# Shaping a minibinder against a DUF3224 protein

A tryptophan on a β-strand anchors this site on a DUF3224 domain-containing protein from Pseudonocardiaceae, with acidic loops nearby. An 85-residue minibinder meets it mainly through its fourth helix. All structures and binding effects here are predicted by computation, not measured.

Target: MSTNTYTMTSWDEHVVAGTDTGPRYAHAHATFTYQGVIEGTASVDYLLYYDEATGHGGQRAPGYGRIEGSVAGRSGTFVIRHDVAYSDDGISDRFTVVPGSGTGELTGLSGSGTAASASETVPYTFDYHLPERRAESANTRTRTADTP

Starting binder: SIYEKMAEELVEDFDPELLFEYILEYDPLEVVKTLFKKIREEFPEHSINAMRMESRFRSLIERGNYDALKVAIKDLEKFLEKIKQ

The predicted pose of the binder on its target:
């Protein structure tokens, strides 16, 4: 049984507007690896608002991430919208697959999930739907037609 | 390395003024990188926040905003005090 986790592998944040010590907006670019029902790598971009000079976390922040890999063994890419909070107790993440974003075998993917942890490796839940594969199953015969 | 010894010293007994002096006297990005690497090794259950704080230090150093860096160093002091409890 695979454990569903994602691990933050980098975080790069800079102030976009405001002051370095007061209220401010920041952009963070982060990278992750996924294991379990989702396998692959992701990059996510967040906009963070800090309402105090010393804020460790802020309001919940939106982000969009793009995952390259697989869901339940089906390969492709897809986009996740994250709604995340960071605090002294770690991360709290609510996320949803952006409808229509799946490619390849992930065409038609929908789903949502949650995650929470203080560690860089974060367990997640993911409730998803994938359309059934086309009938590539048992009775399909390959045709080899040599036509100019 | 000297940076690893600085990091060990700072994580064991954190001194904000000493960290600031090391940043001024040595390679500041190496001081920060090595310090936060040691923090993540000692406190892996707080590694998300350590990675975010490292990014903030790096950004302030690259922008030359050392007044804001002093505030970030005080934030690091509070963080270390809390996670060592």
């Amino acid at each position: 049984m695979s454990t569903n986790t994602y691990t933050m592998t980098s975080w790069d944040e800079h102030v976009v507007a405001g002051t370095d010590t007061g209220p401010r907006y920041a952009h963070a670019h982060a990278t992750f690896t996924y294991q379990g029902v989702i396998e692959g790598t992701a990059s996510v971009d967040y906009l963070l608002y800090y309402d105090e000079a010393t804020g460790h976390g802020g309001q919940r922040a939106p982000g969009y991430g793009r995952i390259e890999g697989s869901v339940a063994g089906r390969s492709g890419t897809f986009v996740i919208r994250h709604d995340v909070a960071y605090s002294d107790d770690g991360i709290s993440d609510r996320f949803t697959v952006v409808p229509g974003s799946g490619t390849g075998e992930l065409t038609g993917l929908s789903g949502s999930g949650t995650a929470a942890s203080a560690s860089e490796t974060v367990p997640y839940t993911f409730d998803y739907h994938l359309p059934e594969r086309r009938a590539e199953s048992a009775n399909t015969r390959t045709r080899t037609a040599d036509t100019p | 390395s000297i940076y690893e010894k600085m990091a060990e010293e700072l994580v064991e007994d954190f001194d904000p003024e000493l960290l600031f002096e090391y940043i001024l006297e040595y390679d500041p990005l190496e001081v920060v990188k090595t310090l936060f690497k040691k923090i993540r090794e000692e406190f892996p259950e707080h590694s998300i926040n350590a990675m975010r704080m490292e990014s903030r230090f790096r950004s302030l150093i690259e922008r030359g905003n050392y007044d804001a860096l002093k505030v970030a160093i005080k934030d690091l002091e509070k963080f270390l005090e809390k996670i060592k409890q």

Mutations are always in the binder, and each mutant is compared with the template, the best design so far.

## 1. M51->S and K82->H

Problem: M51 rests against target M8 and S10, and K82 forms a salt bridge with target D88. How do serine and histidine compare?

Solution: The mutant underperforms in silico. S51 hydrogen-bonds to target E120 and H82 to target D89, which may not repay the lost packing and salt bridge.

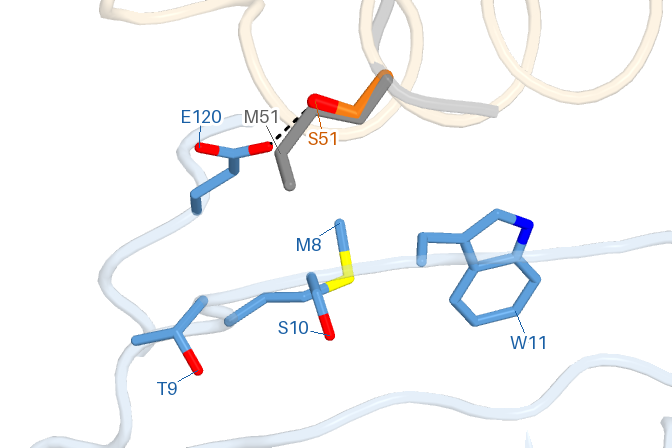
M51->S near target M8, S10 and E120, with the old side chain gray, the new one orange and the target blue. Only one of the repeated predictions is pictured each time, with dashes for its possible hydrogen bonds; the text goes by what most predictions agree on, which may be fewer bonds.

## 2. R56->D and V71->Q

Problem: R56 lies near the like-charged target R24, and V71 leans on target T21. What do aspartate and glutamine bring?

Solution: The predicted effect is strongly negative, with no reliable docked arrangement. Aspartate might suit target R24 but repel nearby target D20.

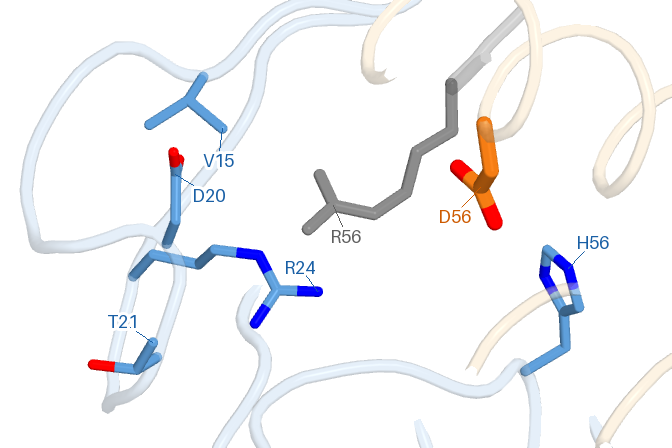
R56->D near target D20, T21 and R24.

## 3. R52->N and R63->F

Problem: R52 lies against target W11 and Y86 and hydrogen-bonds to target Y50. R63 pairs with target D20. Can asparagine and phenylalanine stand in?

Solution: The mutant badly underperforms in silico and cannot be placed confidently. Either arginine may matter, since neither replacement keeps its reach or charge.

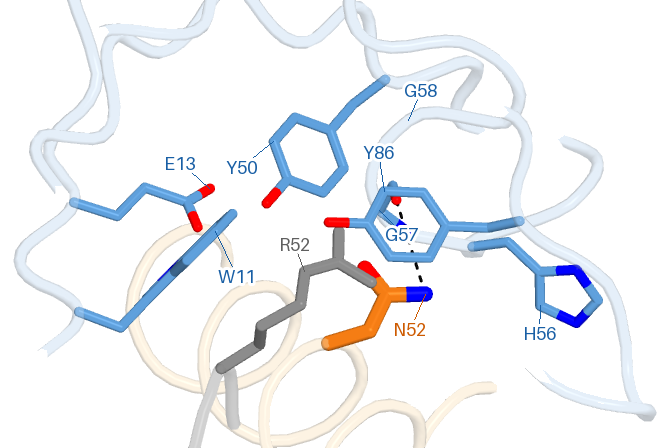
R52->N near target W11, Y50 and Y86.

## 4. M51->L and I83->V

Problem: M51 touches target M8 and S10, while I83 has no lasting target contact. What do two conservative swaps do?

Solution: The predicted effect is negative. L51 touches target M8 and E120 but leaves S10, and binder S47 loses its bond to target E120's backbone. V83 stays clear. Branched leucine may follow the strand less well than methionine.

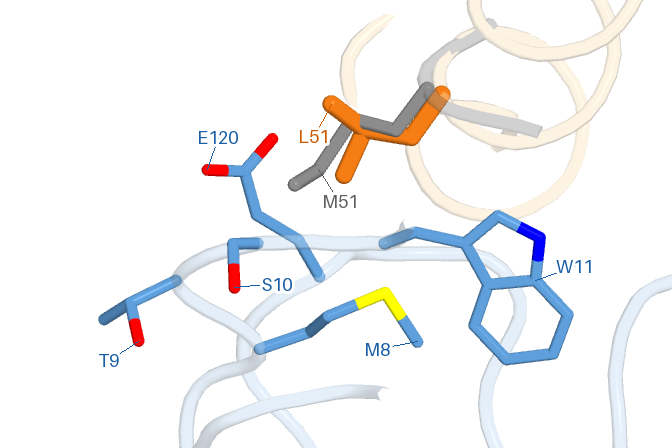
M51->L near target M8, S10 and E120.

## 5. P44->H and S47->G

Problem: P44 grazes target S119 and E120, and S47 hydrogen-bonds to target E120's side chain and backbone. What happens with histidine and glycine?

Solution: This mutant outperforms in silico and becomes the template. H44 still only brushes the loop, while G47 forms a backbone-to-backbone hydrogen bond with target A118. Glycine may let the main chains approach, though neither mutation is tested alone.

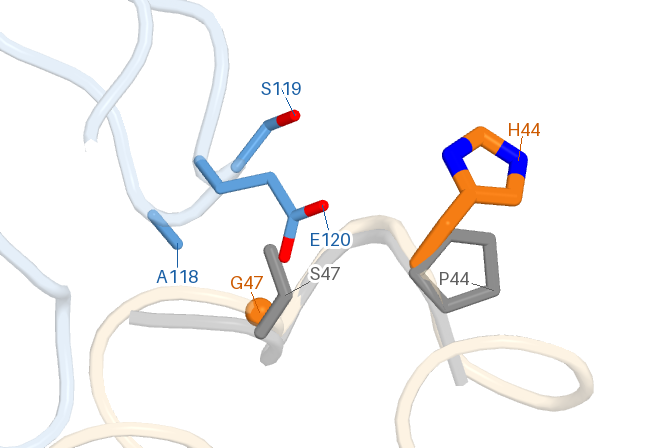
S47->G and P44->H beside target A118, S119 and E120.

## 6. S59->Y and N65->D

Problem: S59 skims target E13, and N65 hydrogen-bonds to target D20. How do tyrosine and aspartate fare?

Solution: The predicted effect is positive, and both mutations join the template. Y59 lies against target H14 and V15 and hydrogen-bonds to target D20. Binder R56 and R63 also gain contacts with that aspartate. D65 touches it despite their like charges, so tyrosine seems the likelier contributor, though the pair is inseparable here.

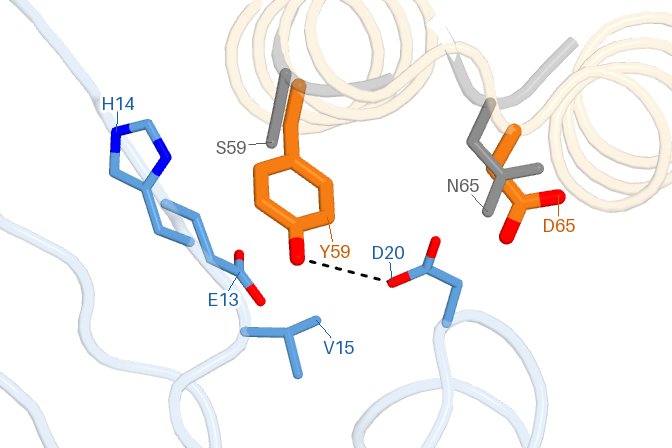
S59->Y and N65->D near target H14, V15 and D20.

## 7. M51->F and Y59->S

Problem: M51 now spans target M8, T9 and S10, while Y59 reaches target H14, V15 and D20. What if one grows and the other shrinks?

Solution: In silico, the mutant underperforms. F51 keeps the strand contacts and adds target E120, but S59 merely grazes target E13. Binder R56 and R63 lose their recent gains, suggesting that tyrosine organizes this patch.

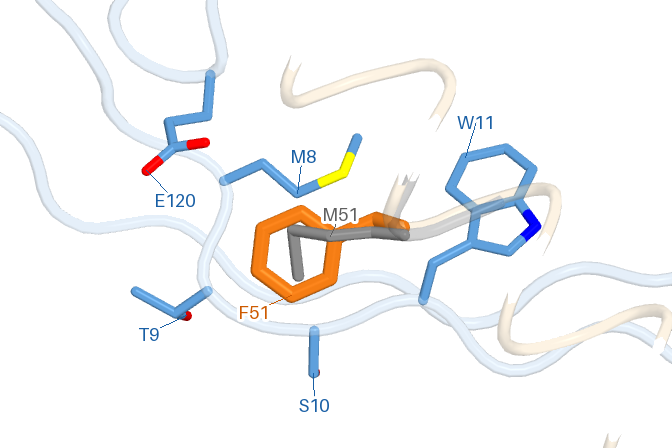
M51->F near target M8, T9, S10 and E120.

## 8. R58->N and Y59->K

Problem: R58 forms a salt bridge with target D12, and Y59 covers target H14 and V15. What if the positive charge moves along one position?

Solution: The predicted effect is negative. K59 takes over the salt bridge and N58 disengages. Charge pairing survives, so the likelier cost is the lost ring packing and the thinner contact around target D20.

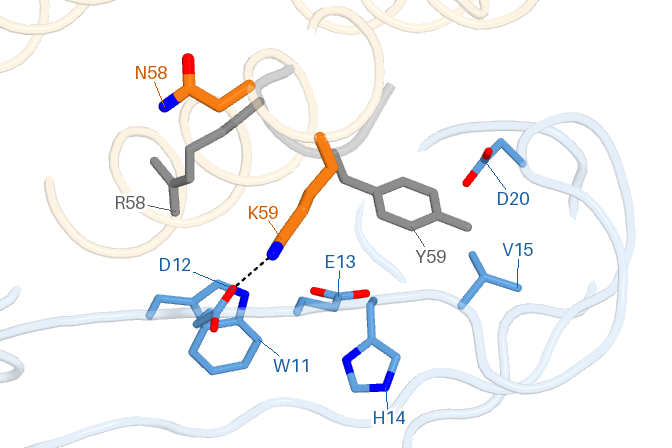
Y59->K and R58->N near target D12, H14, V15 and D20.

## 9. M51->R and Y59->N

Problem: M51 lines target M8 through S10, and Y59 links target H14, V15 and D20. How do arginine and asparagine serve?

Solution: The mutant underperforms by a wide margin in silico. R51 bonds to the backbone of target M8 and T9 and pairs with target E120, while N59 bonds to target E13's backbone. These polar links apparently cannot offset tyrosine's loss and the departure of binder R56 and L60 from target D20.

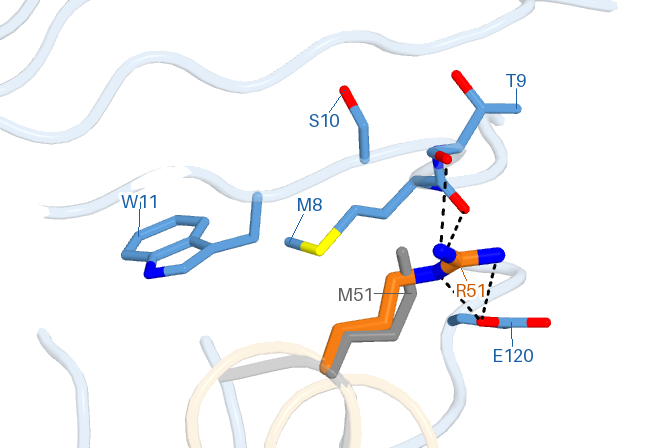
M51->R near target M8, T9 and E120.

## 10. A68->S and K82->D

Problem: A68 lightly touches target D20 and T21, and K82 now only grazes target D88. What do serine and aspartate change?

Solution: The predicted effect is sharply negative. S68 remains marginal and D82 makes no lasting contact. Elsewhere, binder E45 and N49 lose bonds to the backbone of target S119 and D88, respectively. Repulsion from the acidic loop is plausible, but local contacts hardly explain so large a drop.

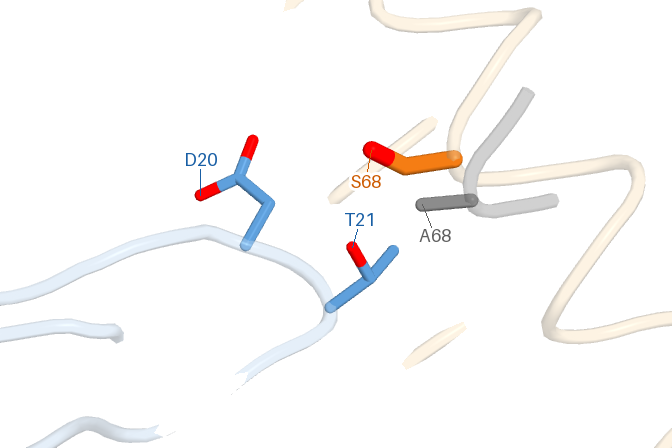
A68->S beside target D20 and T21.

## 11. I48->N and R56->Q

Problem: I48 nestles among target M8, Y86, I91, A118 and S119, and R56 bonds to target D20's backbone. Do neutral amides suit these places?

Solution: The mutant underperforms in silico. N48 bonds to the backbone of target A118 and S119 but abandons Y86 and I91, and Q56 makes only glancing contacts. Binder R52 also loses target Y50. The pocket probably prefers a hydrophobic occupant.

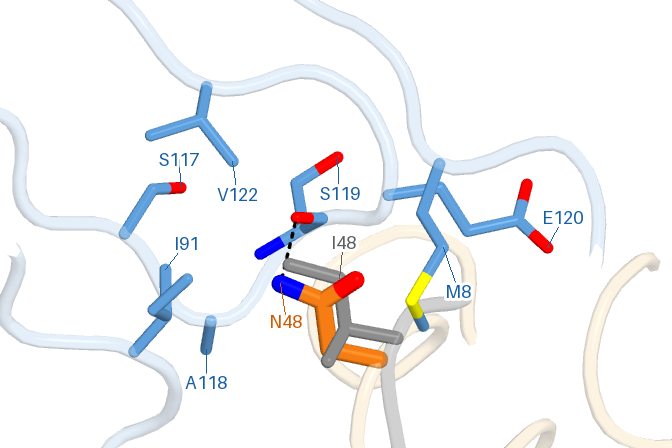
I48->N near target M8, I91, A118 and S119.

## 12. H46->M and D65->R

Problem: H46 brushes target A118, and D65 sits against the like-charged target D20. What follows from methionine and a charge reversal?

Solution: The predicted effect is negative. R65 gains a salt bridge with target D20, but binder R63 stops nestling against that residue, and M46 remains peripheral. The arginines may compete for one partner.

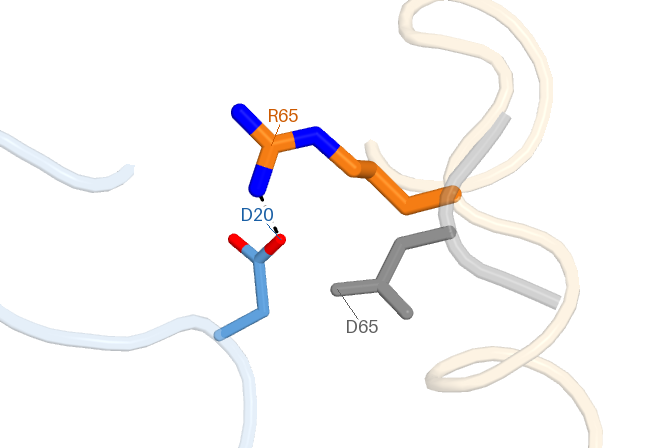
D65->R beside target D20.

## 13. R52->F and Y59->H

Problem: R52 contacts target W11, Y50 and Y86, and Y59 contacts target H14, V15 and D20. How do phenylalanine and histidine fit?

Solution: The predicted effect is heavily negative, and no dependable complex emerges. Phenylalanine cannot supply arginine's hydrogen bond, and histidine may be too short to replace tyrosine.

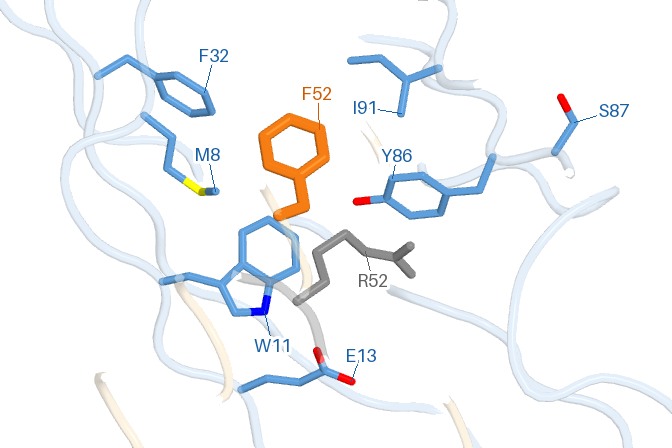
R52->F near target W11 and Y86.

## 14. S55->R and D65->K

Problem: S55 sits against target W11 and bonds to target E13's backbone, while D65 touches target D20. What do two positive charges do on this acidic surface?

Solution: The mutant falls far behind in silico, its placement uncertain. Arginine may be too large for serine's spot, though lysine could also contribute.

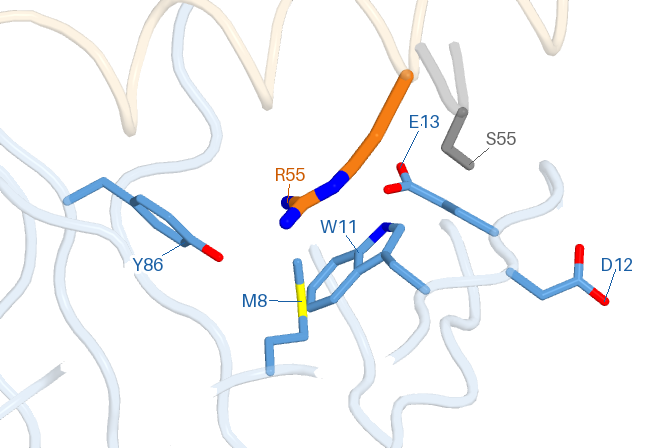
S55->R near target W11, D12 and E13.

## 15. S55->Y and Y59->I

Problem: S55 adjoins target W11, and Y59 covers target H14 and V15. What if tyrosine sits a turn earlier, with isoleucine in its former place?

Solution: The predicted effect is strongly negative, with no trustworthy binding geometry. Y55 may crowd the strand, and I59 has no hydroxyl for target D20.

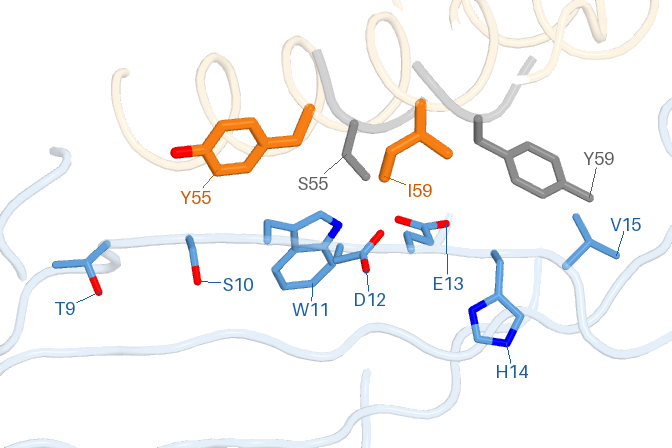
Y59->I and S55->Y along target W11 through V15.

## 16. S55->K and Y59->L

Problem: S55 bonds to target E13's backbone, and Y59 to target D20. How do lysine and leucine perform?

Solution: The mutant greatly underperforms in silico and finds no convincing fit. Both hydroxyls disappear, and lysine's length may add crowding.

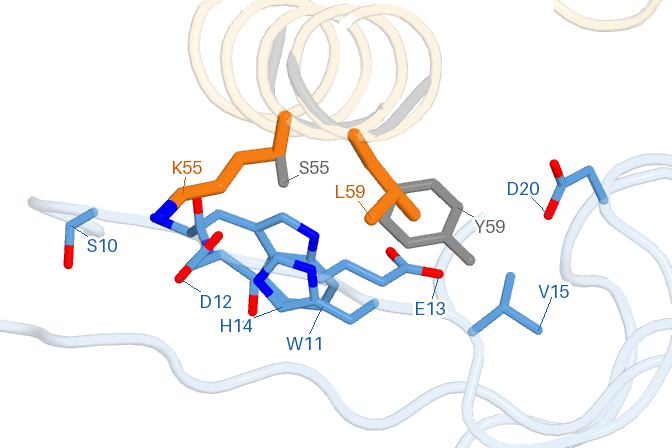
Y59->L and S55->K, laid onto the template's pose, near target W11, E13, V15 and D20.

## 17. S55->V and K82->Y

Problem: S55 meets target W11 and E13, and K82 skims target D88. What about valine and tyrosine?

Solution: The predicted effect is severely negative, leaving the docking unresolved. Even valine may be too bulky, and it lacks serine's hydroxyl. Every replacement of S55 shares this outcome, though always alongside another mutation.

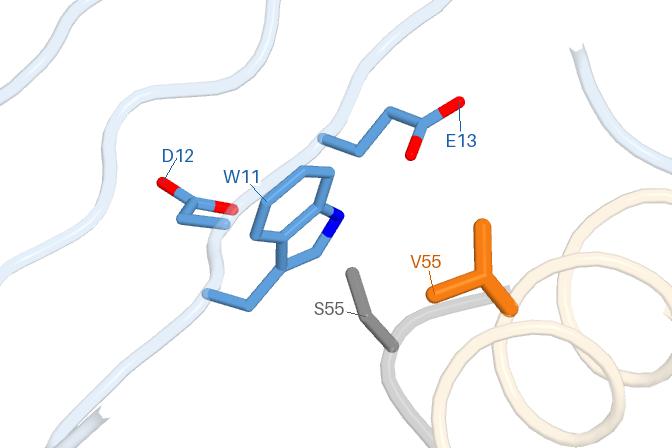
S55->V near target W11, D12 and E13.

## 18. N49->I and R52->L

Problem: N49 bonds to the backbone of target S87 and D88, and R52 contacts target W11, Y50 and Y86. How does a more hydrophobic pair behave?

Solution: The mutant underperforms markedly in silico. I49 touches target G90, and L52 lies against target M8, W11 and Y86, but the former hydrogen bonds vanish. Binder I48 also loses target Y86. Packing alone seems insufficient here.

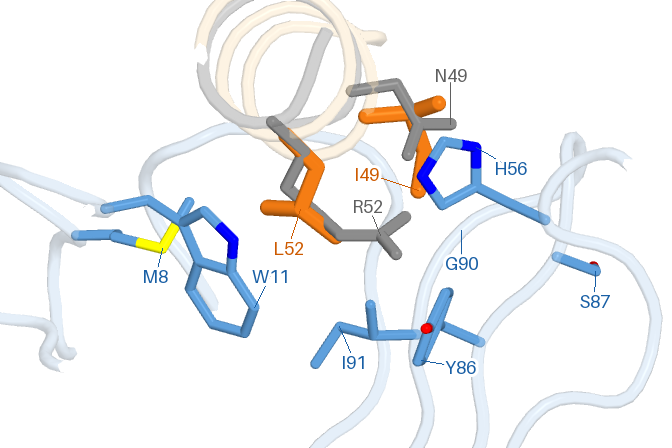
R52->L and N49->I near target W11, Y86, S87 and G90.

## What this target wants

The best design is mutant 6, carrying P44->H, S47->G, S59->Y and N65->D. It far outperforms the start in silico, with a confidently modelled interface.

Final binder: SIYEKMAEELVEDFDPELLFEYILEYDPLEVVKTLFKKIREEFHEHGINAMRMESRFRYLIERGDYDALKVAIKDLEKFLEKIKQ

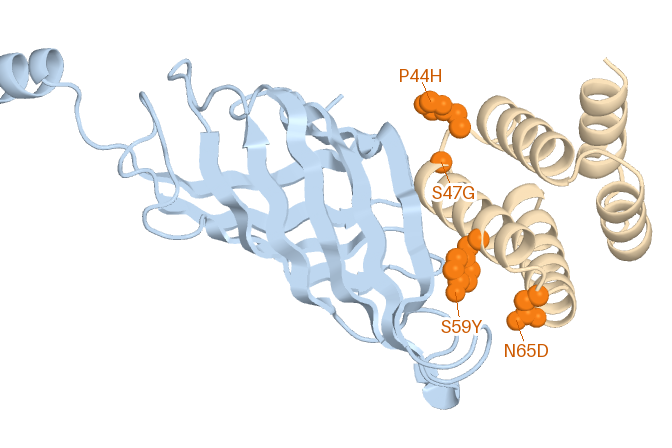
The final complex, with the target pale blue, the binder pale orange and the changed side chains as orange spheres.

Because the mutations come in pairs, each positional preference is an inference. The predictions favor hydrophobic I48 in the pocket of target M8, Y86 and I91, and flexible M51 along the adjoining strand. At target W11, they favor long, hydrogen-bonding R52 and small, hydroxyl-bearing S55. Y59 ties target H14 and V15 to D20, supported by binder R56, L60 and R63. At the edges, binder R58 pairs with target D12, N49 bonds to a loop's backbone, and glycine at 47 may allow a close main-chain approach.

The predictions disfavor bulk at binder position 55, a polar residue at 48, and replacing R52 or Y59. They also discourage adding charge merely to complement the target's acids, since new salt bridges do not make up for the contacts lost alongside them.